A nanobody against an EF-Tu-like domain, change by change

The surface this nanobody covers is a set of strands and neighbouring loops, where greasy side chains lie beside polar and charged ones. It belongs to a translation elongation factor EFTu-like domain-containing protein from Blastopirellula marina. All structures and binding effects described here are computed, and none is an experimental measurement.

Target sequence: MQFTVEEVFYIQPPVDRVVLVGTITNGTVRVGDKLVVHTSAGPVDVDVDNIESIQQGDLKQASKGQQVGLTLTGIRSDQPSKGDRVTPRGGA

Starting nanobody: QVQLVESGGGLVQAGGSLRLSCAASGFSSSWYIGYWYRQAPGKEREWVAAITFGGSNTEYADSVKGRFTISRDNAKNTVYLQMNSLKPEDTAVYYCYVQSRGNYWGQGTQVTVSA

Numbering is sequential along each chain. Every change is in the binder, and each trial is built on and compared with the best design so far, initially the starting nanobody.

1. Problem: What do p.Ile33Trp in CDR1 and p.Gly55Lys in CDR2 do together? Solution: They are predicted to be harmful, and the binder cannot be placed reliably. Ile33 rests against target Phe9 and Ile11, while Gly55 only grazes target Glu52. Either larger side chain may crowd the interface.

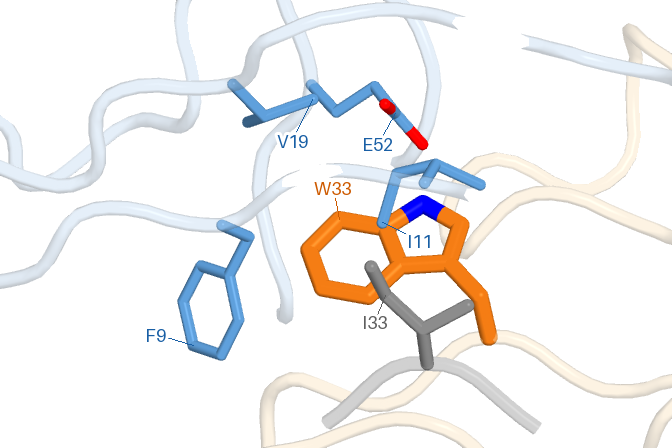
The p.Ile33Trp site near target Phe9, Ile11, Val19 and Glu52, with the old side chain gray, the new one orange and target residues blue. Here and below, any dashes link polar atoms that lie close in one sampled model; the description keeps to bonds found in a majority of the models.

2. Problem: Does p.Ser100Ala in CDR3 matter? Solution: It is predicted to be neutral and is not kept. Both side chains just brush target Phe9, so the hydroxyl seems to contribute little. Elsewhere, binder Ser56 loses its hydrogen bond to target Asp58 and binder Arg101 its packing against target Glu7, at no evident cost.

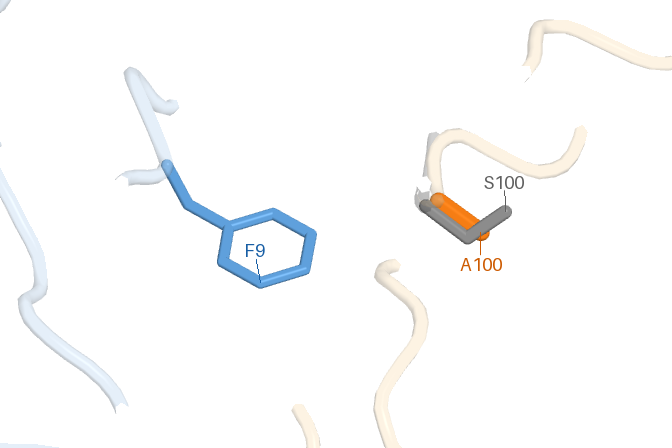
The p.Ser100Ala change beside target Phe9.

3. Problem: How does p.Trp31Tyr in CDR1 fare? Solution: It comes out behind in the prediction. Tryptophan covers target Val21, Ile54, Gln67, Val68 and Gly69 and hydrogen-bonds to Gln67. Tyrosine bonds to that glutamine's backbone but no longer covers Val68 or Gly69. Although binder Phe53 picks up Gly69, the patch seems to suit the broader ring.

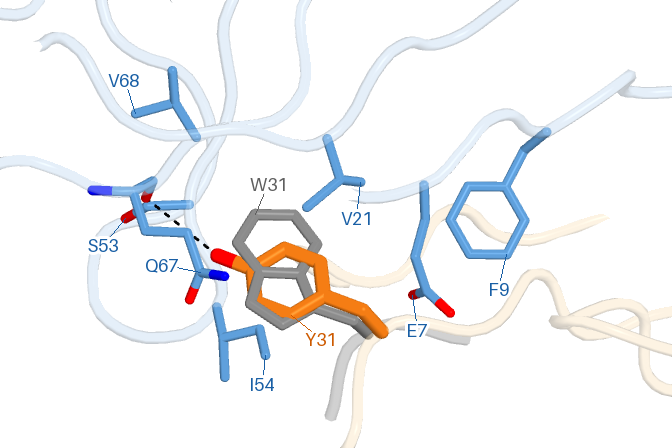
The p.Trp31Tyr change with target Val21, Ile54, Gln67 and Val68.

4. Problem: What about p.Ser30Tyr with p.Trp31Leu, both in CDR1? Solution: The predicted effect is negative. Tyr30 lies against target Ile54, as serine does, but Leu31 retains only Ile54 from the tryptophan's patch. Binder Phe53 also leaves target Phe9 and Val19. Lost nonpolar coverage is a likely cause, though the two changes cannot be separated.

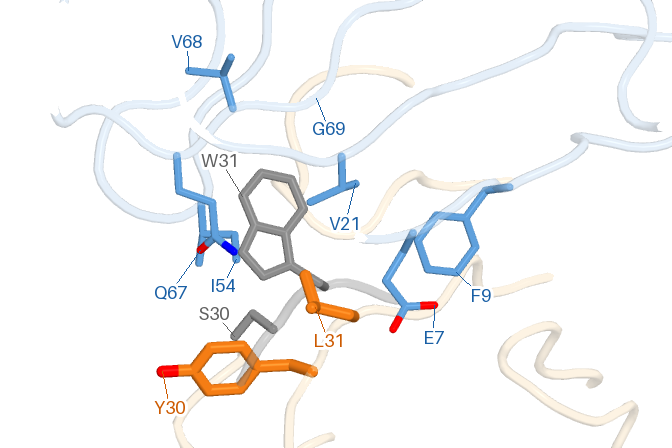
The p.Trp31Leu and p.Ser30Tyr changes with target Val21, Ile54, Gln67, Val68 and Gly69.

5. Problem: What follows from p.Thr52Asn in CDR2 plus p.Ser100Asn in CDR3? Solution: The pair is predicted to be deleterious, leaving no dependable model of the complex. Thr52 hydrogen-bonds to target Glu52, and Ser100 sits at the edge of target Phe9. With no new contacts to inspect, the cause stays open.

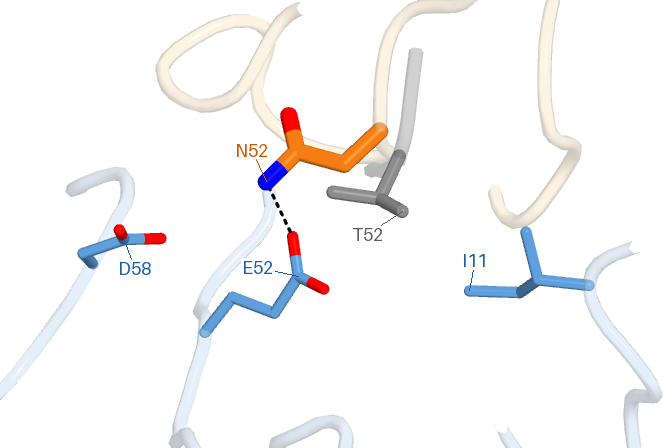
The p.Thr52Asn site near target Ile11, Glu52 and Asp58.

6. Problem: How do p.Gly54Asn in CDR2 and p.Arg101Lys in CDR3 perform? Solution: They come out ahead in the prediction and are carried forward. Asn54 keeps glycine's backbone hydrogen bond to target Glu52, adds bonds to target Glu52, Asp58 and the Ser53 backbone, and nestles against target Gly57. An amide is a natural partner for these acids. Lys101 gives up arginine's salt bridge to target Glu7, but also its closeness to the like-charged target Lys82. Either change could contribute.

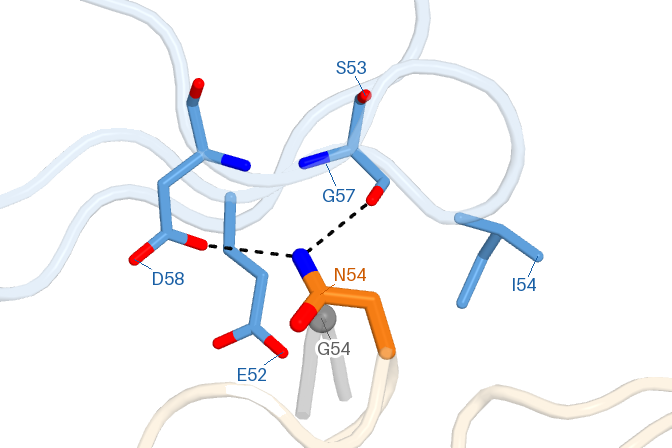
The p.Gly54Asn change with target Glu52, Ser53, Gly57 and Asp58.

7. Problem: What does p.Phe53Leu do in CDR2? Solution: It is predicted to be very harmful. Phenylalanine presses against target Phe9, Val19, Val21 and Glu52, while leucine reaches only Phe9 and Val19. Binder Asn54 and Asn57 also lose hydrogen bonds to target Glu52. The ring probably both fills this patch and positions the loop.

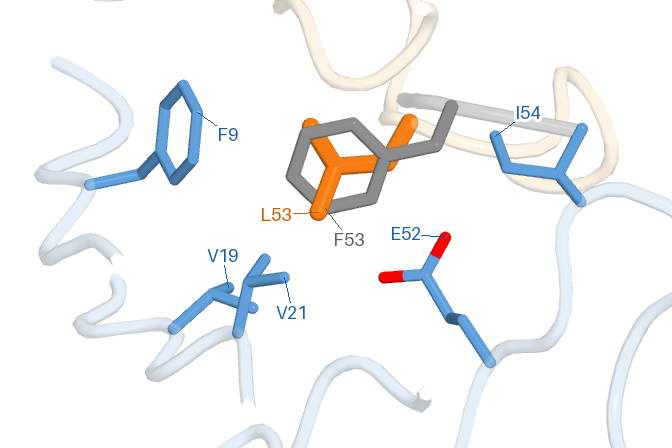
The p.Phe53Leu change with target Phe9, Val19, Val21 and Glu52.

8. Problem: And p.Phe53Arg at the same position? Solution: It comes out far behind in the prediction, with no trustworthy placement. Target Glu52 is nearby, but arginine would bring a charge among target Phe9, Val19 and Val21, where burying it is probably costly.

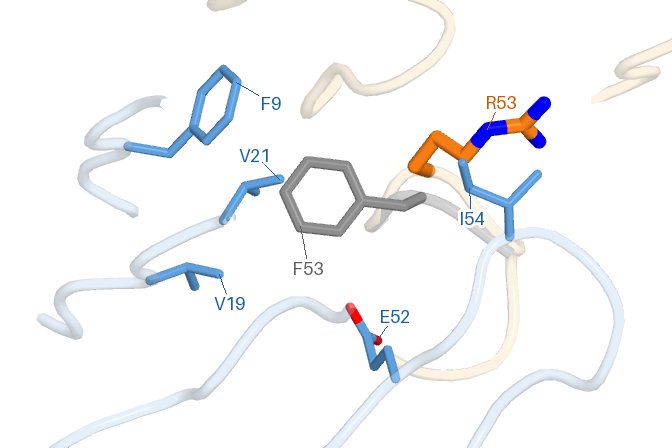
The p.Phe53Arg site near target Phe9, Val19, Val21 and Glu52.

9. Problem: What happens with p.Phe53Ser in CDR2 and p.Lys101Arg in CDR3? Solution: The predicted effect is strongly negative, and the binding position becomes uncertain. Lys101 hardly meets target Glu7, and the starting design accommodates arginine there. Suspicion therefore falls on Ser53, which is too small and polar to cover the phenylalanine's patch.

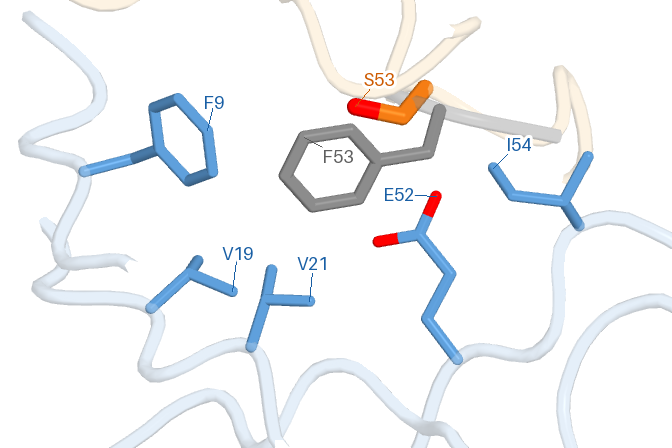
The p.Phe53Ser site near target Phe9, Val19 and Val21.

10. Problem: How does p.Ser30Leu in CDR1 combine with p.Asn54Gly in CDR2? Solution: The combination is predicted to be harmful. Leu30 touches target Ile54 just as serine does. Gly54 keeps only the backbone bond to target Glu52, and losing the amide's bonds to target Glu52, Ser53 and Asp58 plausibly explains the drop.

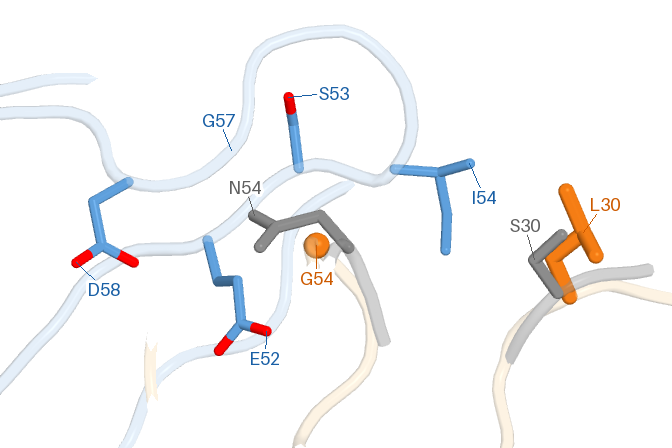
The p.Asn54Gly and p.Ser30Leu changes with target Glu52, Ser53, Ile54 and Asp58.

11. Problem: What comes of p.Thr52Leu in CDR2 with p.Ser100Gly in CDR3? Solution: They are predicted to be beneficial, and both join the best design so far. Position 52 trades a hydrogen bond to target Glu52 for nonpolar contact with target Ile11, while Gly100 only skims target Phe9. The trade may pay because binder Asn54 and Asn57 already serve the glutamate, but glycine's share is unknown.

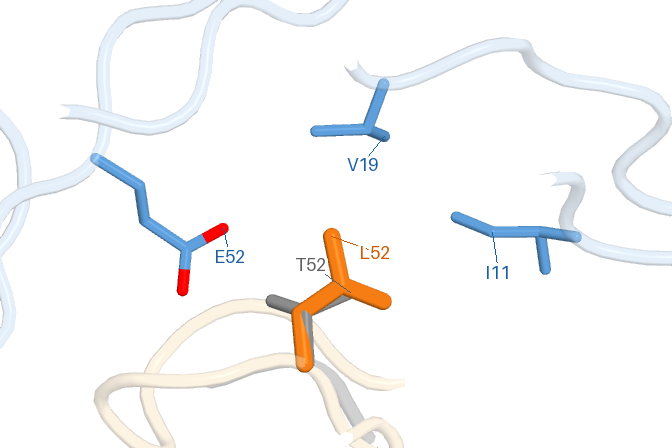
The p.Thr52Leu change with target Ile11, Val19 and Glu52.

12. Problem: Where do p.Ser30Tyr in CDR1 and p.Leu52His in CDR2 lead? Solution: The variant falls far behind in the prediction. Tyr30 keeps serine's contact with target Ile54. His52 still meets target Ile11 and gains a hydrogen bond to target Glu52, but binder Phe53 and Asn54 lose theirs to that glutamate. Histidine may be displacing better partners, though tyrosine could share the blame.

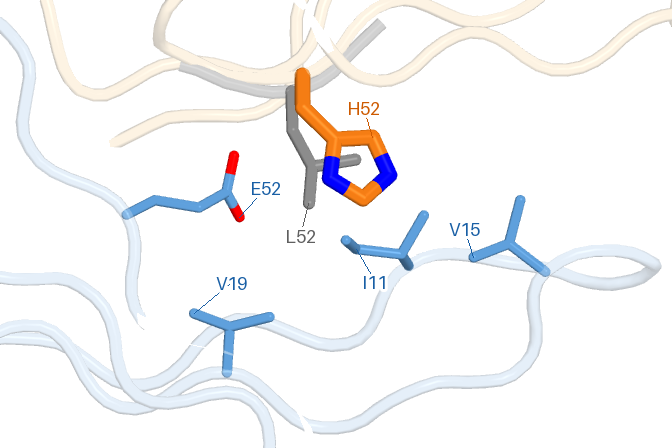
The p.Leu52His change with target Ile11, Val19 and Glu52.

13. Problem: What does p.Ser30Leu in CDR1 do alone? Solution: It is predicted to be helpful and is kept. The partner is target Ile54 before and after, so the contacts alone do not explain the gain, though leucine is a better chemical match for isoleucine. This also points to p.Asn54Gly as the liability in trial 10.

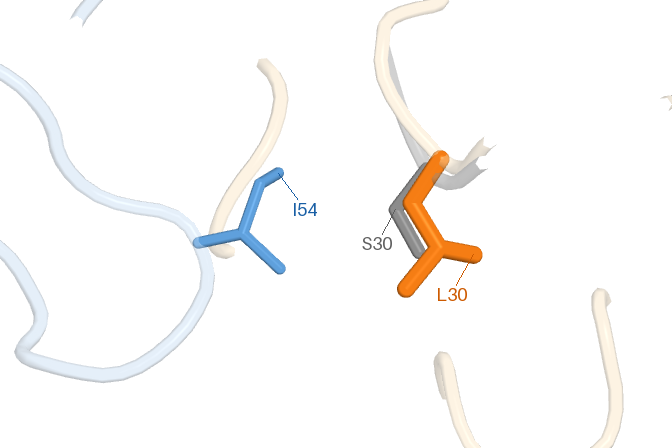
The p.Ser30Leu change beside target Ile54.

14. Problem: What is the effect of p.Trp31Ala in CDR1 with p.Lys101Asn in CDR3? Solution: It is predicted to be highly deleterious, and no convincing complex emerges. Lys101 makes only glancing contact with target Glu7, whereas Trp31 spans target Val21, Ile54 and Gln67 to Gly69. Removing the ring is the likelier cause, in line with trial 3.

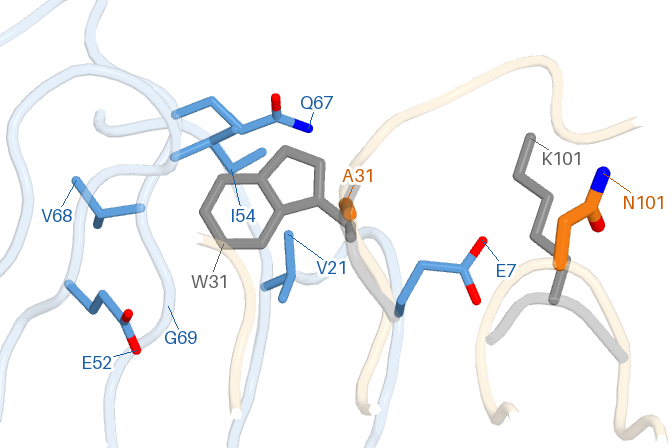
The p.Trp31Ala and p.Lys101Asn sites near target Glu7, Val21, Ile54 and Gln67.

15. Problem: How do p.Tyr35Arg in CDR1 and p.Asn57Phe in CDR2 fare? Solution: Their predicted effect is sharply negative, with the binder's placement in doubt. Tyr35 hydrogen-bonds to the backbone of target Tyr10, and Asn57 to target Asn50, Glu52 and Asp58. Phenylalanine's side chain cannot make such bonds, and arginine differs from tyrosine in shape and charge, so either could be responsible.

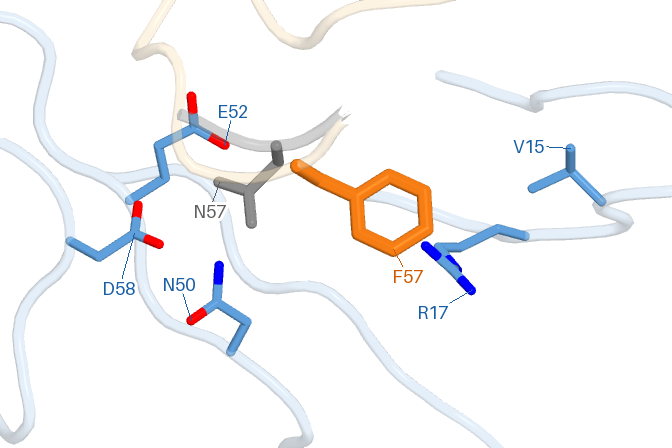
The p.Asn57Phe variant laid onto the earlier design's pose, near target Asn50, Glu52 and Asp58.

16. Problem: What about p.Leu52Tyr and p.Asn57Lys, both in CDR2? Solution: This pair comes out far behind in the prediction. Tyr52 adds target Val19 to leucine's contact with target Ile11. Lys57, however, loses asparagine's hydrogen bonds and merely brushes target Asp49 and Asn50, and binder Tyr35 loses its bond to target Tyr10. Complementary charge apparently cannot make up for the lost fit.

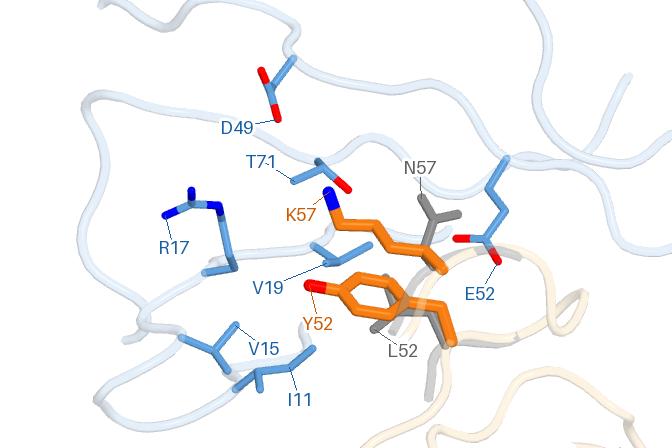
The p.Leu52Tyr and p.Asn57Lys changes with target Ile11, Val19, Asp49 and Glu52.

17. Problem: What do p.Ile33Val in CDR1 and p.Asn54Gln in CDR2 achieve? Solution: They are predicted to be very harmful. Val33 keeps target Phe9 but loses target Ile11. Gln54 retains only contact with target Gly57, shedding asparagine's hydrogen bonds, and binder Phe53 loses its hold on target Glu52. Each side chain changes by just one carbon, which suggests that length matters at one site or both.

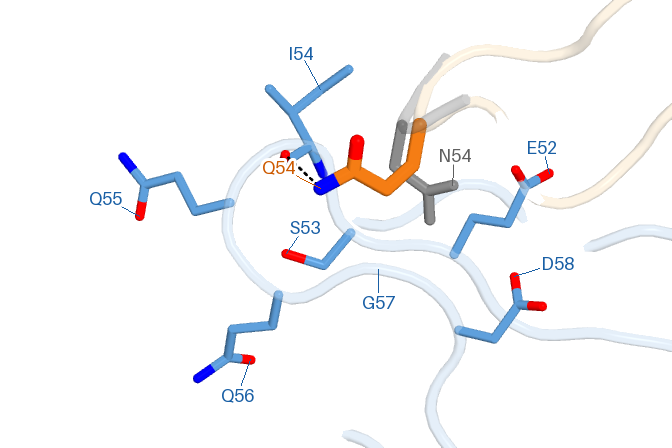
The p.Asn54Gln change with target Glu52, Ser53, Gly57 and Asp58.

18. Problem: How do p.Asn57Glu and p.Glu59His in CDR2 perform? Solution: The predicted effect is strongly negative. His59 stays against target Val15, while the salt bridge to target Arg17 passes from Glu59 to Glu57. Asparagine's bonds to target Asn50, Glu52 and Asp58 disappear, as does binder Tyr35's bond to target Tyr10. Moving the salt bridge probably cannot repay these losses, and the new acid may be repelled by the target's.

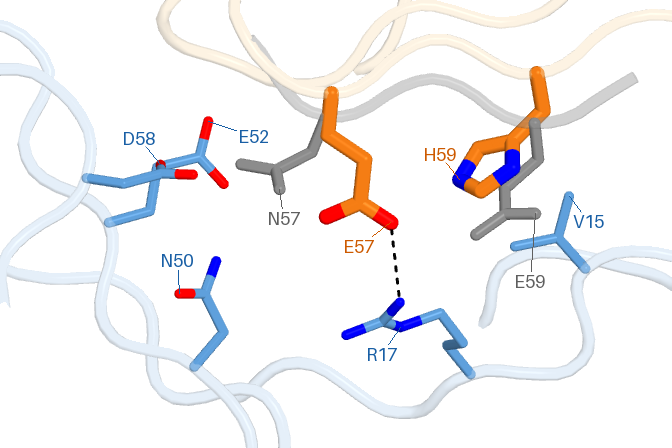
The p.Asn57Glu and p.Glu59His changes with target Val15, Arg17, Asn50, Glu52 and Asp58.

The overall best is the design from trial 13, carrying p.Ser30Leu, p.Thr52Leu, p.Gly54Asn, p.Ser100Gly and p.Arg101Lys. It comes out far ahead of the start in the prediction, with a confidently modelled interface.

Final nanobody: QVQLVESGGGLVQAGGSLRLSCAASGFSSLWYIGYWYRQAPGKEREWVAAILFNGSNTEYADSVKGRFTISRDNAKNTVYLQMNSLKPEDTAVYYCYVQGKGNYWGQGTQVTVSA

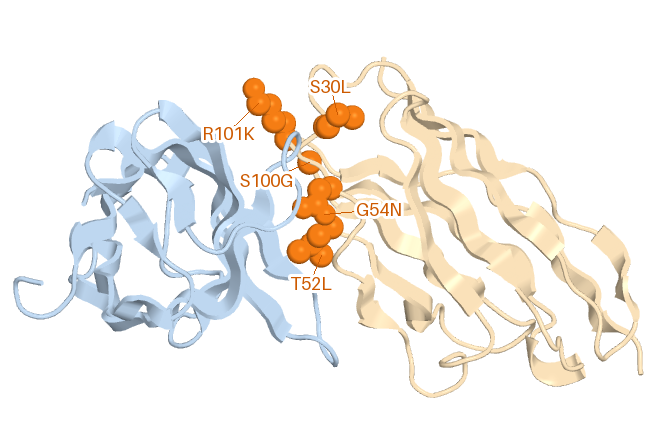
The final complex, with the target pale blue, the binder pale orange and side chains that differ from the start as orange spheres.

For this target, the predictions favor two aromatic anchors: binder Trp31 over target Val21, Ile54 and Gln67 to Gly69, and binder Phe53 over target Phe9, Val19 and Val21. Around them they favor aliphatic side chains, with Leu30 against target Ile54, and Ile33 and Leu52 against target Ile11.

At the polar patch of target Asn50, Glu52 and Asp58, they favor short, neutral amides at binder positions 54 and 57, although these were only varied alongside other changes. The best design also uses binder Tyr35 and Gln99 to bond to the backbone of target Tyr10, and Glu59 to pair with target Arg17. It does without a salt bridge to target Glu7.

The predictions argue against shrinking either anchor, putting a charge at position 53, altering either asparagine, or adding a ring at position 52 at the expense of the hydrogen bonds around it.